# Substitutions in a nanobody against a Streptococcus suis relaxase domain protein

The target was a relaxase/mobilization nuclease domain-containing protein from Streptococcus suis, possibly just one domain of it.

Target sequence: NKQGAYSWKSELKEYVEQALTSSVRSSEDFIANLQALGVQVKHRTRQGEPIYLYEFVGQDGKTHKAKDYKLGGTAYERQHLLEKIQEVVRSTS

The site centred on a helix and the loop and strand that follow it. The binder was a nanobody (VHH) of 113 residues.

Starting sequence: QVQLQESGGGLVQAGGSLRLSCAASGNTDSILGVGWYRQAPGKEREFVAAINIYGRINYADSVKGRFTISRDNAKNTVYLQMNSLKPEDTAVYYCASVNPSYWGQGTQVTVSS

Predicted structure:
Amino acid sequence: NKQGAYSWKSELKEYVEQALTSSVRSSEDFIANLQALGVQVKHRTRQGEPIYLYEFVGQDGKTHKAKDYKLGGTAYERQHLLEKIQEVVRSTS
Amino acid sequence: QVQLQESGGGLVQAGGSLRLSCAASGNTDSILGVGWYRQAPGKEREFVAAINIYGRINYADSVKGRFTISRDNAKNTVYLQMNSLKPEDTAVYYCASVNPSYWGQGTQVTVSS
């Protein structure tokens, strides 16, 4: 792995992780957290399944777009994120 | 626990300006970002602007060039300067934090034609 190299995908993954680790109880909470971190979330489909498309201005000053399944495998896919949120809701309801 | 308190709303004529404030208190060192949202009667709440701890700022297209978000860390306060106000900006404006997620009670902004 290259040391010190900037990666806008790494920056975006960090925002997704920060948004998910707050007191999130719904997809709306997650999306609001991302918005407050500077990430816009759009709804798209992939083969009939809902996905998130993220848009943000990176530290490089450029606008980047990424579909959730392109960030880092299943861990960042919408379905997996929603399952994690549902687990929290079940364990605290 | 974090508490957020909005202020600065009111009645203003079209073309006028208002500055909203979102004062944070409590365990504010953990806040990663603050956003402004608005909700007009009969409409869904919509994103307006946000600033995170890394200095990243984002605006909704409908407010770009007219609204400016800023932060005063010494006062734990985020401001929304709203210029060139239009009747369609009329709404209850809410601030919200991330990590943890807290919402203010909202402040009414009414822009008369």

Numbering is sequential along each chain and follows no antibody scheme. All structures and effects here were computed: each outcome came from a prediction of the interface rather than from an experiment.

At the start, binder Leu32 (CDR1), Ala50 and Asn52 (CDR2) and Val98 (CDR3) gathered around target Ala36 and Leu37, a small nonpolar patch on the helix. Framework Phe47 lay against target Gln35. Below, residues belong to the binder unless marked as the target's.

Design 1. Ser101Trp ranked worse than the starting design. Ser101, in CDR3, had hydrogen-bonded to target Asn33, and with tryptophan the nanobody could not be placed reliably. The bulky indole may have been hard to accommodate at this polar spot.

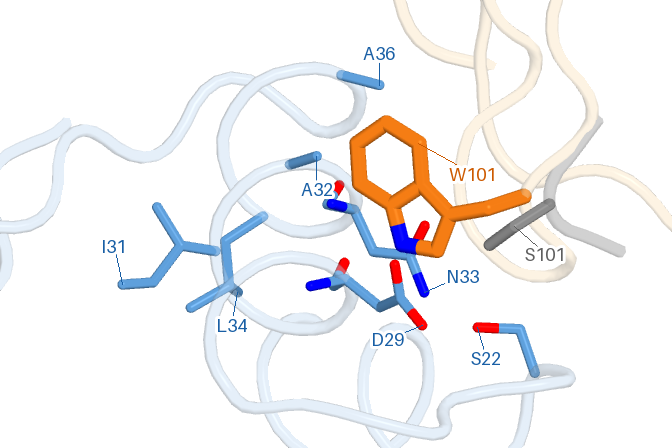
Ser101Trp laid onto the earlier pose near target Asp29, Ala32 and Asn33, with the old side chain gray, the new one orange and target residues blue. Throughout, dashed lines are the polar contacts of just the one model drawn; only those that persist from model to model count as bonds in the text.

Design 2. Ser101Asp came out ahead of the start in the prediction and became the running best. In place of serine's bond to target Asn33, the aspartate sat against target Thr21 and Ser23 and hydrogen-bonded to both. Their hydroxyl groups are natural partners for a carboxylate, which probably explains the gain. Asn99 also picked up a bond to the backbone of target Gln18, while Tyr37, Arg56 and Asn58 gave up contacts.

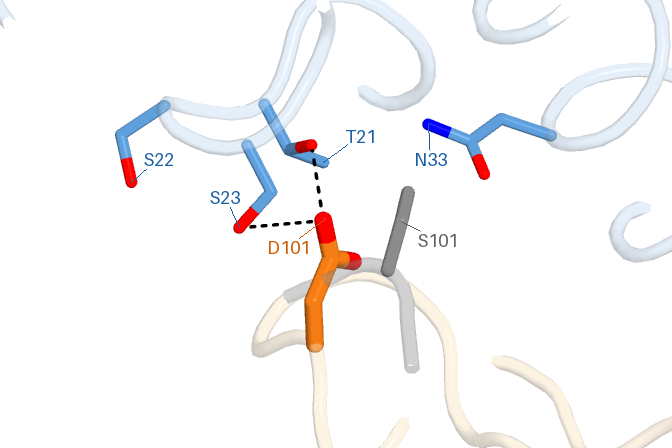
Ser101Asp with target Thr21, Ser23 and Asn33.

Design 3. Asn99Asp + Asp101Arg ranked far higher than the running best, and both substitutions were carried forward. Position 99 left the backbone of target Gln18 to pack against and hydrogen-bond with target Thr21 and Asn33. Position 101 left target Thr21 and Ser23, forming a salt bridge with target Asp29 and lying along target Glu28, bonded to its backbone. The pose shifted: Asn52 engaged target Ala36 and Tyr37 bonded to target Gln35, while Arg45's salt bridge to target Asp29 and some packing by Leu32 and Ala50 were lost. The pair plausibly kept a carboxylate by target Thr21 while offering a positive charge to the acidic end of the helix, but neither substitution was tested alone.

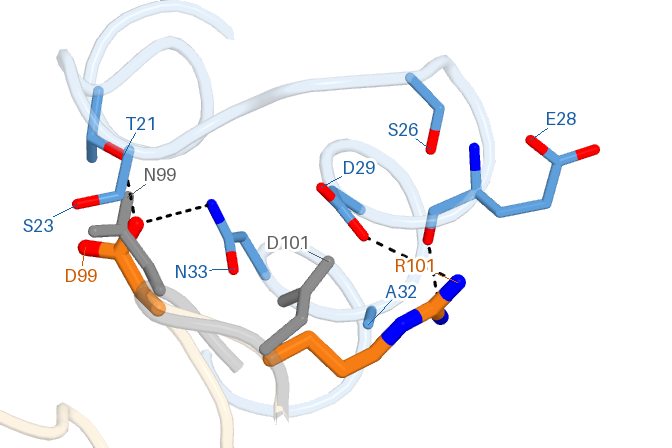
Asn99Asp + Asp101Arg, with the old binder laid onto the new pose, near target Thr21, Glu28, Asp29 and Asn33.

Design 4. Asn52Val was expected to reduce affinity greatly. Asn52 had rested on target Ala36 and hydrogen-bonded to its backbone, whereas the valine variant had no dependable pose. Valine's branched, nonpolar side chain cannot make that bond, a likely reason for the drop.

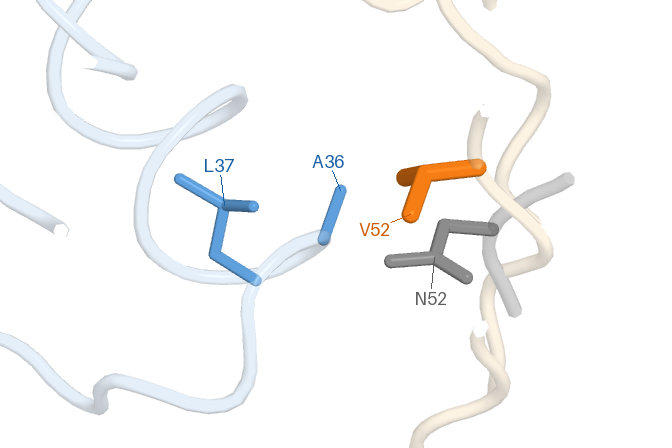
Asn52Val with target Ala36 and Leu37.

Design 5. With Val98Asn, the design fell far behind the running best in the prediction. Valine had packed against target Asn33 and Ala36. Asparagine still touched the alanine and made a hydrogen bond to target Asn33, but the nanobody sat in a different pose. The new bond apparently could not replace a close nonpolar fit against the helix.

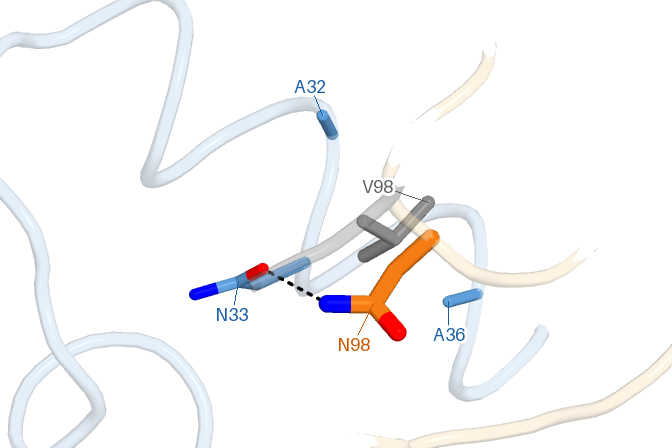
Val98Asn with target Ala32, Asn33 and Ala36.

Design 6. Arg101Gly ranked far lower. Arginine's contacts with target Glu28 and Asp29 disappeared, and glycine made no lasting contact of its own. Elsewhere, Asp99 lost its bond to target Asn33, Asp61 its bond to target Gln40, and Arg56 its packing against target Gly38. Losing the charge pair and making CDR3 more flexible may both have contributed.

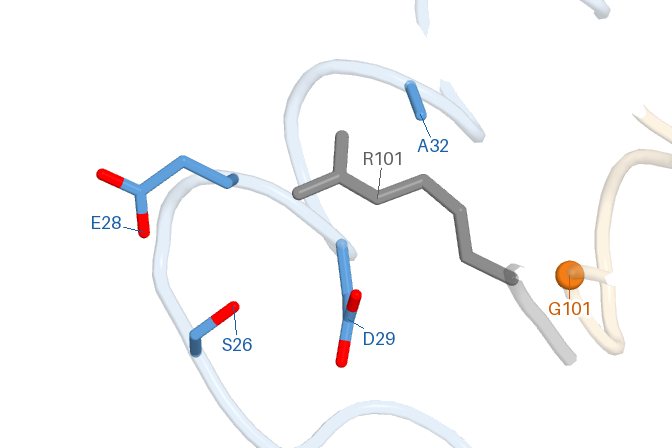
Arg101Gly with target Ser26, Glu28 and Asp29.

Design 7. Asn52Trp was expected to hurt badly. Where asparagine had bonded to the backbone of target Ala36, tryptophan left the placement of the whole nanobody uncertain. Taken with the valine result, this suggested that the position needed a compact polar group able to reach the target's main chain.

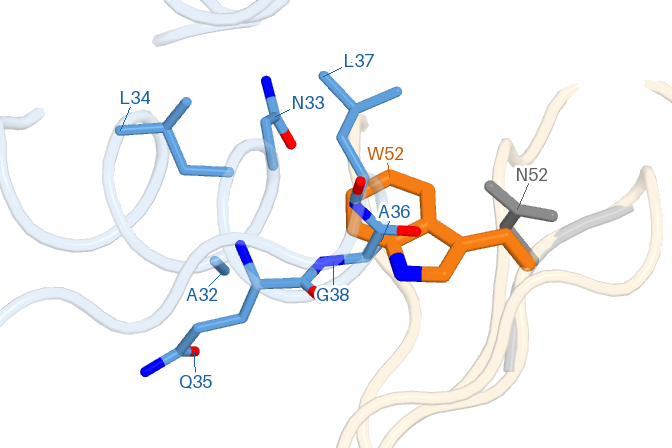
Asn52Trp laid onto the earlier pose, near target Gln35, Ala36 and Leu37.

Design 8. Arg56Tyr ranked far worse than the running best. This CDR2 arginine had hydrogen-bonded to target Tyr15 and the backbone of target Val57 while lying across target Leu37 and Gly38. Tyrosine only grazed target Tyr15, Ala36 and Leu37. Its rigid ring may have fitted poorly where a flexible chain had been.

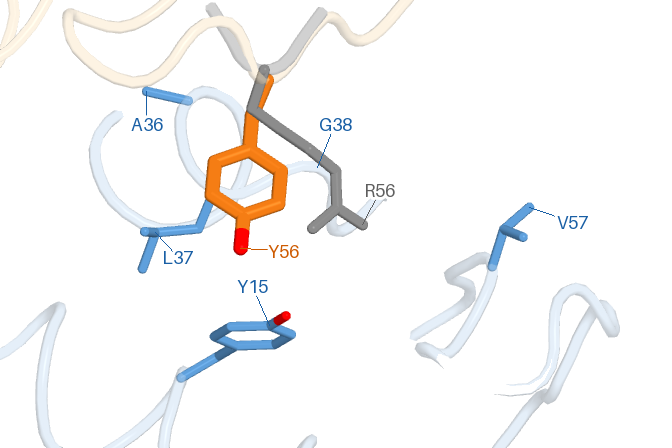
Arg56Tyr with target Tyr15, Leu37, Gly38 and Val57.

Design 9. Arg101Pro came out behind in the prediction. Proline merely brushed target Asp29, with neither the salt bridge nor the contacts to target Glu28. Tyr37 lost its bond to target Gln35, although Leu32 gained packing against target Ala36, and Val98 against target Ala32. That packing, or proline's stiffness, might explain why the setback was smaller than with glycine.

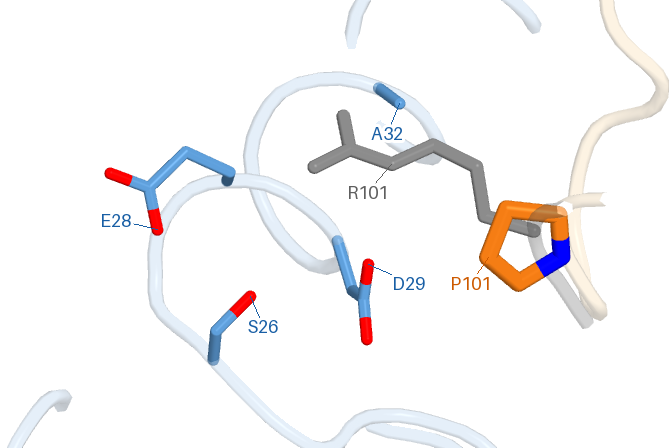
Arg101Pro with target Glu28, Asp29 and Ala32.

Design 10. Ala50His + Val98Tyr was expected to reduce affinity sharply. Ala50 had been in marginal contact with target Gln35 and Ala36, and Val98 had packed against target Asn33 and Ala36. No trustworthy pose emerged with the larger residues. Crowding against the helix was a plausible cause, though either ring or both could have been responsible.

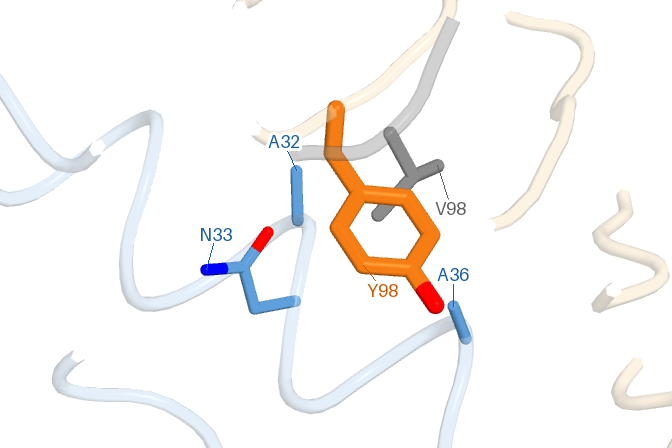
Val98Tyr laid onto the earlier pose, near target Ala32, Asn33 and Ala36.

Design 11. Arg56Ile ranked about level with the running best and was not kept. Isoleucine only skimmed target Ala36, Leu37 and Gly38 and made none of arginine's hydrogen bonds, and Tyr37 lost its bond to target Gln35. The arginine's bonds therefore seemed dispensable. The contacts did not explain why isoleucine was tolerated when tyrosine was not.

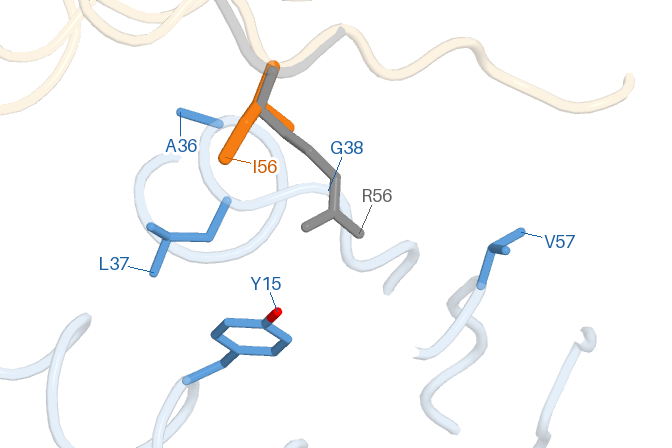
Arg56Ile with target Tyr15, Ala36, Leu37 and Gly38.

Design 12. Leu32Phe was expected to enhance affinity and gave the new running best. By this stage the CDR1 leucine had no consistent contact with the target, whereas phenylalanine packed against target Ala36 and Leu37. Covering this nonpolar patch with a larger hydrophobic side chain apparently outweighed the loss of hydrogen bonds from Tyr37 to target Gln35, Asp99 to target Asn33, and Arg101 to the backbone of target Glu28.

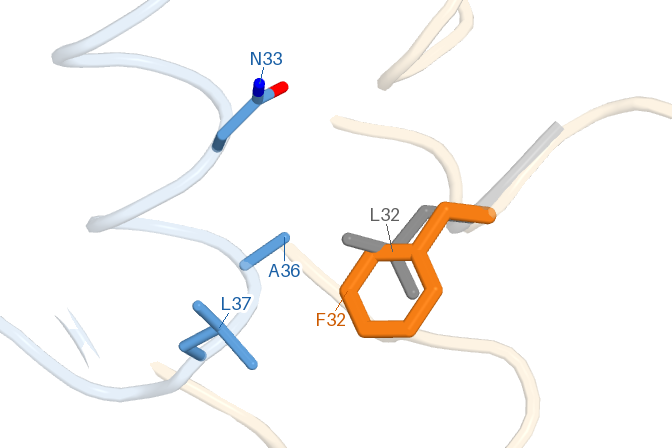
Leu32Phe with target Asn33, Ala36 and Leu37.

Design 13. Phe32His + Tyr59Ile ranked far lower than the new running best. Phe32 had covered target Ala36 and Leu37, and the backbone of Tyr59, in CDR2, had bonded to target Gln40. The variant's pose was unresolved. A more polar ring would be a poorer match for the nonpolar patch, but this design did not separate the two substitutions.

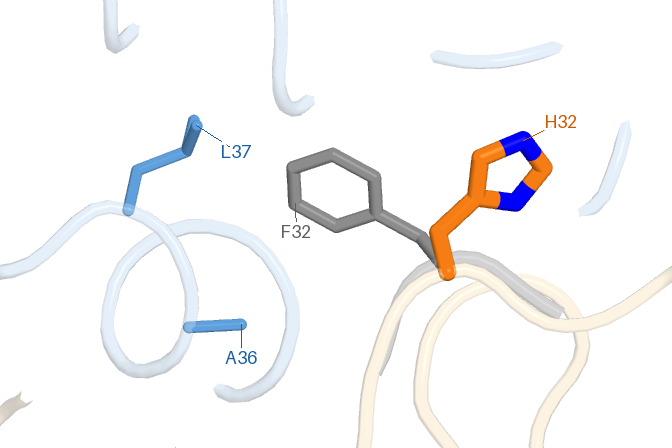
Phe32His with target Ala36 and Leu37.

Design 14. Asp99Ser came out far behind in the prediction. Aspartate had hydrogen-bonded to target Thr21 and packed against it and target Asn33, and with serine no convincing complex formed. Serine can also hydrogen-bond, so aspartate's extra reach or its charge probably mattered.

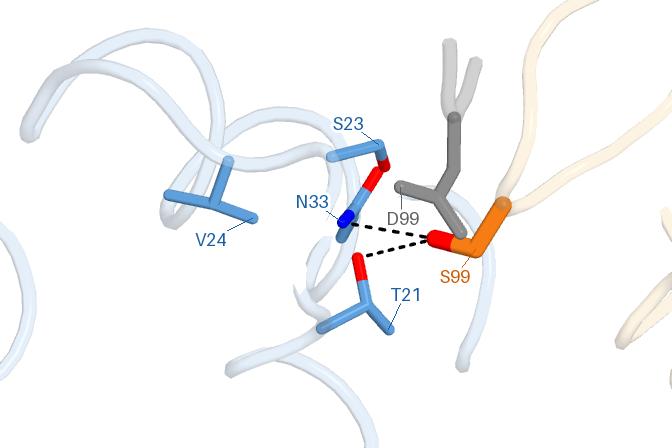
Asp99Ser with target Thr21, Ser23 and Asn33.

Design 15. Tyr59Leu left the ranking essentially unchanged, and the running best kept its tyrosine. The bond to target Gln40 came from the backbone of position 59 and survived, which likely explains the tolerance. Arg101 regained its bond to the backbone of target Glu28, while Asn52 lost packing against target Ala36 and Arg56 lost its bond to the backbone of target Val57.

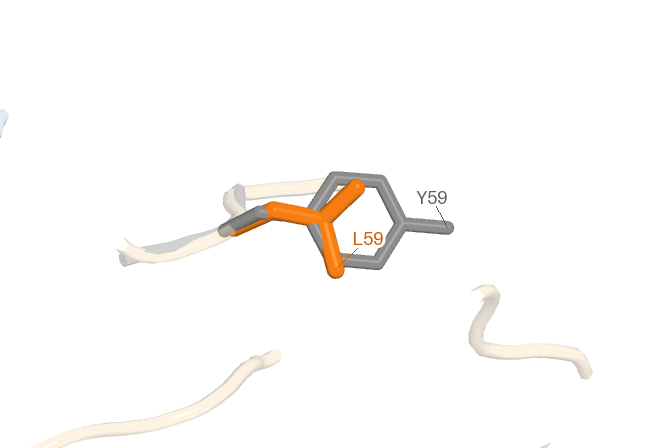
Tyr59Leu, with no target residue near enough to be drawn.

Design 16. Ala50Pro + Val98Thr was expected to hurt a great deal. Both original residues had rested on target Ala36, with Val98 also against target Asn33, and the variant could not be positioned with any certainty. Proline may have distorted the strand leading into the CDR2 loop, and threonine put a hydroxyl where valine had a methyl group. Their separate effects remained unknown.

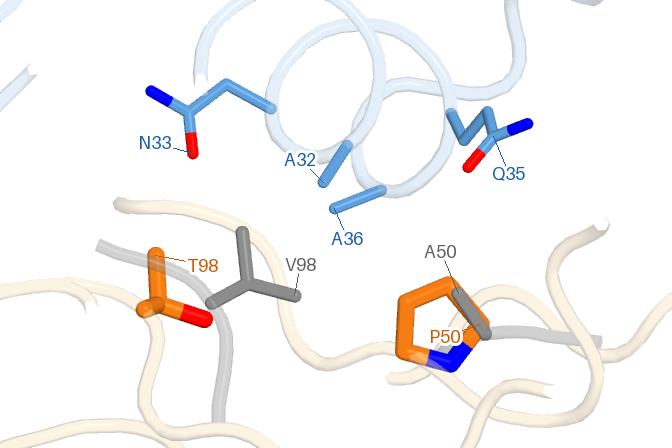
Ala50Pro + Val98Thr with target Asn33, Gln35 and Ala36.

Design 17. Arg56Lys + Asp99His ranked far worse. Arg56 had bonded to target Tyr15 and the backbones of target Leu37 and Val57, and Asp99 to target Thr21. The variant gave no reliable pose to compare. Because position 56 had tolerated isoleucine and position 99 had not tolerated serine, losing the aspartate was the likelier cause, though lysine may have contributed.

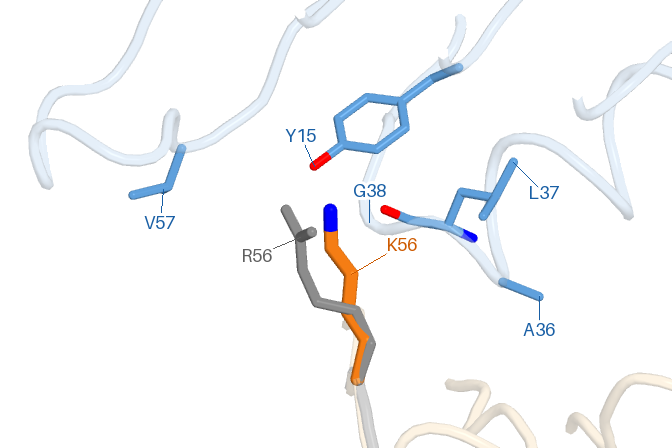
Arg56Lys laid onto the earlier pose, near target Tyr15, Leu37 and Val57.

Design 18. Asn58Lys + Val98Thr finished far behind the running best in the prediction. Asn58, in CDR2, had bonded to the backbones of target Gln35 and Val39 and lain against target Gly38, while Val98 had packed against target Asn33 and Ala36. The variant's placement was uncertain. Lysine cannot both donate and accept hydrogen bonds as an amide does, but Val98Thr was also present in design 16, so the loss could not be assigned to either substitution.

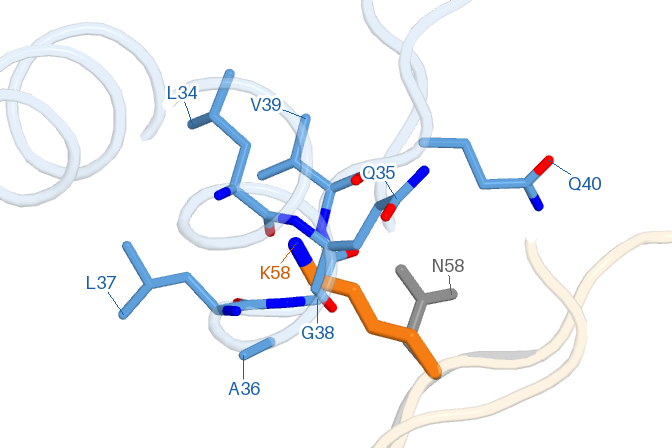
Asn58Lys laid onto the earlier pose, near target Gln35, Gly38 and Val39.

The best overall was design 12, which carried Leu32Phe + Asn99Asp + Ser101Arg relative to the start and ranked far better than it, with a confidently predicted interface.

Final sequence: QVQLQESGGGLVQAGGSLRLSCAASGNTDSIFGVGWYRQAPGKEREFVAAINIYGRINYADSVKGRFTISRDNAKNTVYLQMNSLKPEDTAVYYCASVDPRYWGQGTQVTVSS

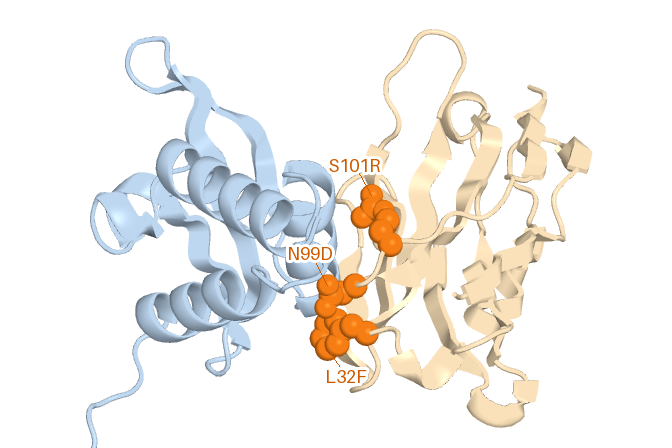
The whole final complex, with the target pale blue, the binder pale orange and the side chains that differ from the start as orange spheres.

Against this target, the predictions favored a nonpolar centre over target Ala36 and Leu37: a large hydrophobic ring at binder position 32, a small residue at 50 and valine at 98, with Phe47 alongside on target Gln35. Around that centre they favored short amides, Asn52 and Asn58, bonded to the target's backbone where the helix ends. Farther out, Asp61 bonded to target Gln40 and paired with target Lys42, though it sat near the like charge of target Glu55. Positions 47 and 61 were never varied, and 50 and 58 only alongside another substitution.

In CDR3, the predictions favored aspartate at 99, facing target Thr21 and Asn33, and arginine over glycine or proline at 101. That arginine met target Glu28 and Asp29 when introduced, although it was not among the final design's main contacts. Position 59 tolerated leucine, and position 56 tolerated isoleucine but not tyrosine. The predictions argued against hydrophobic replacements at 52, a polar residue at 98, added bulk at 50 and 98 together, and removal of the carboxylate at 99.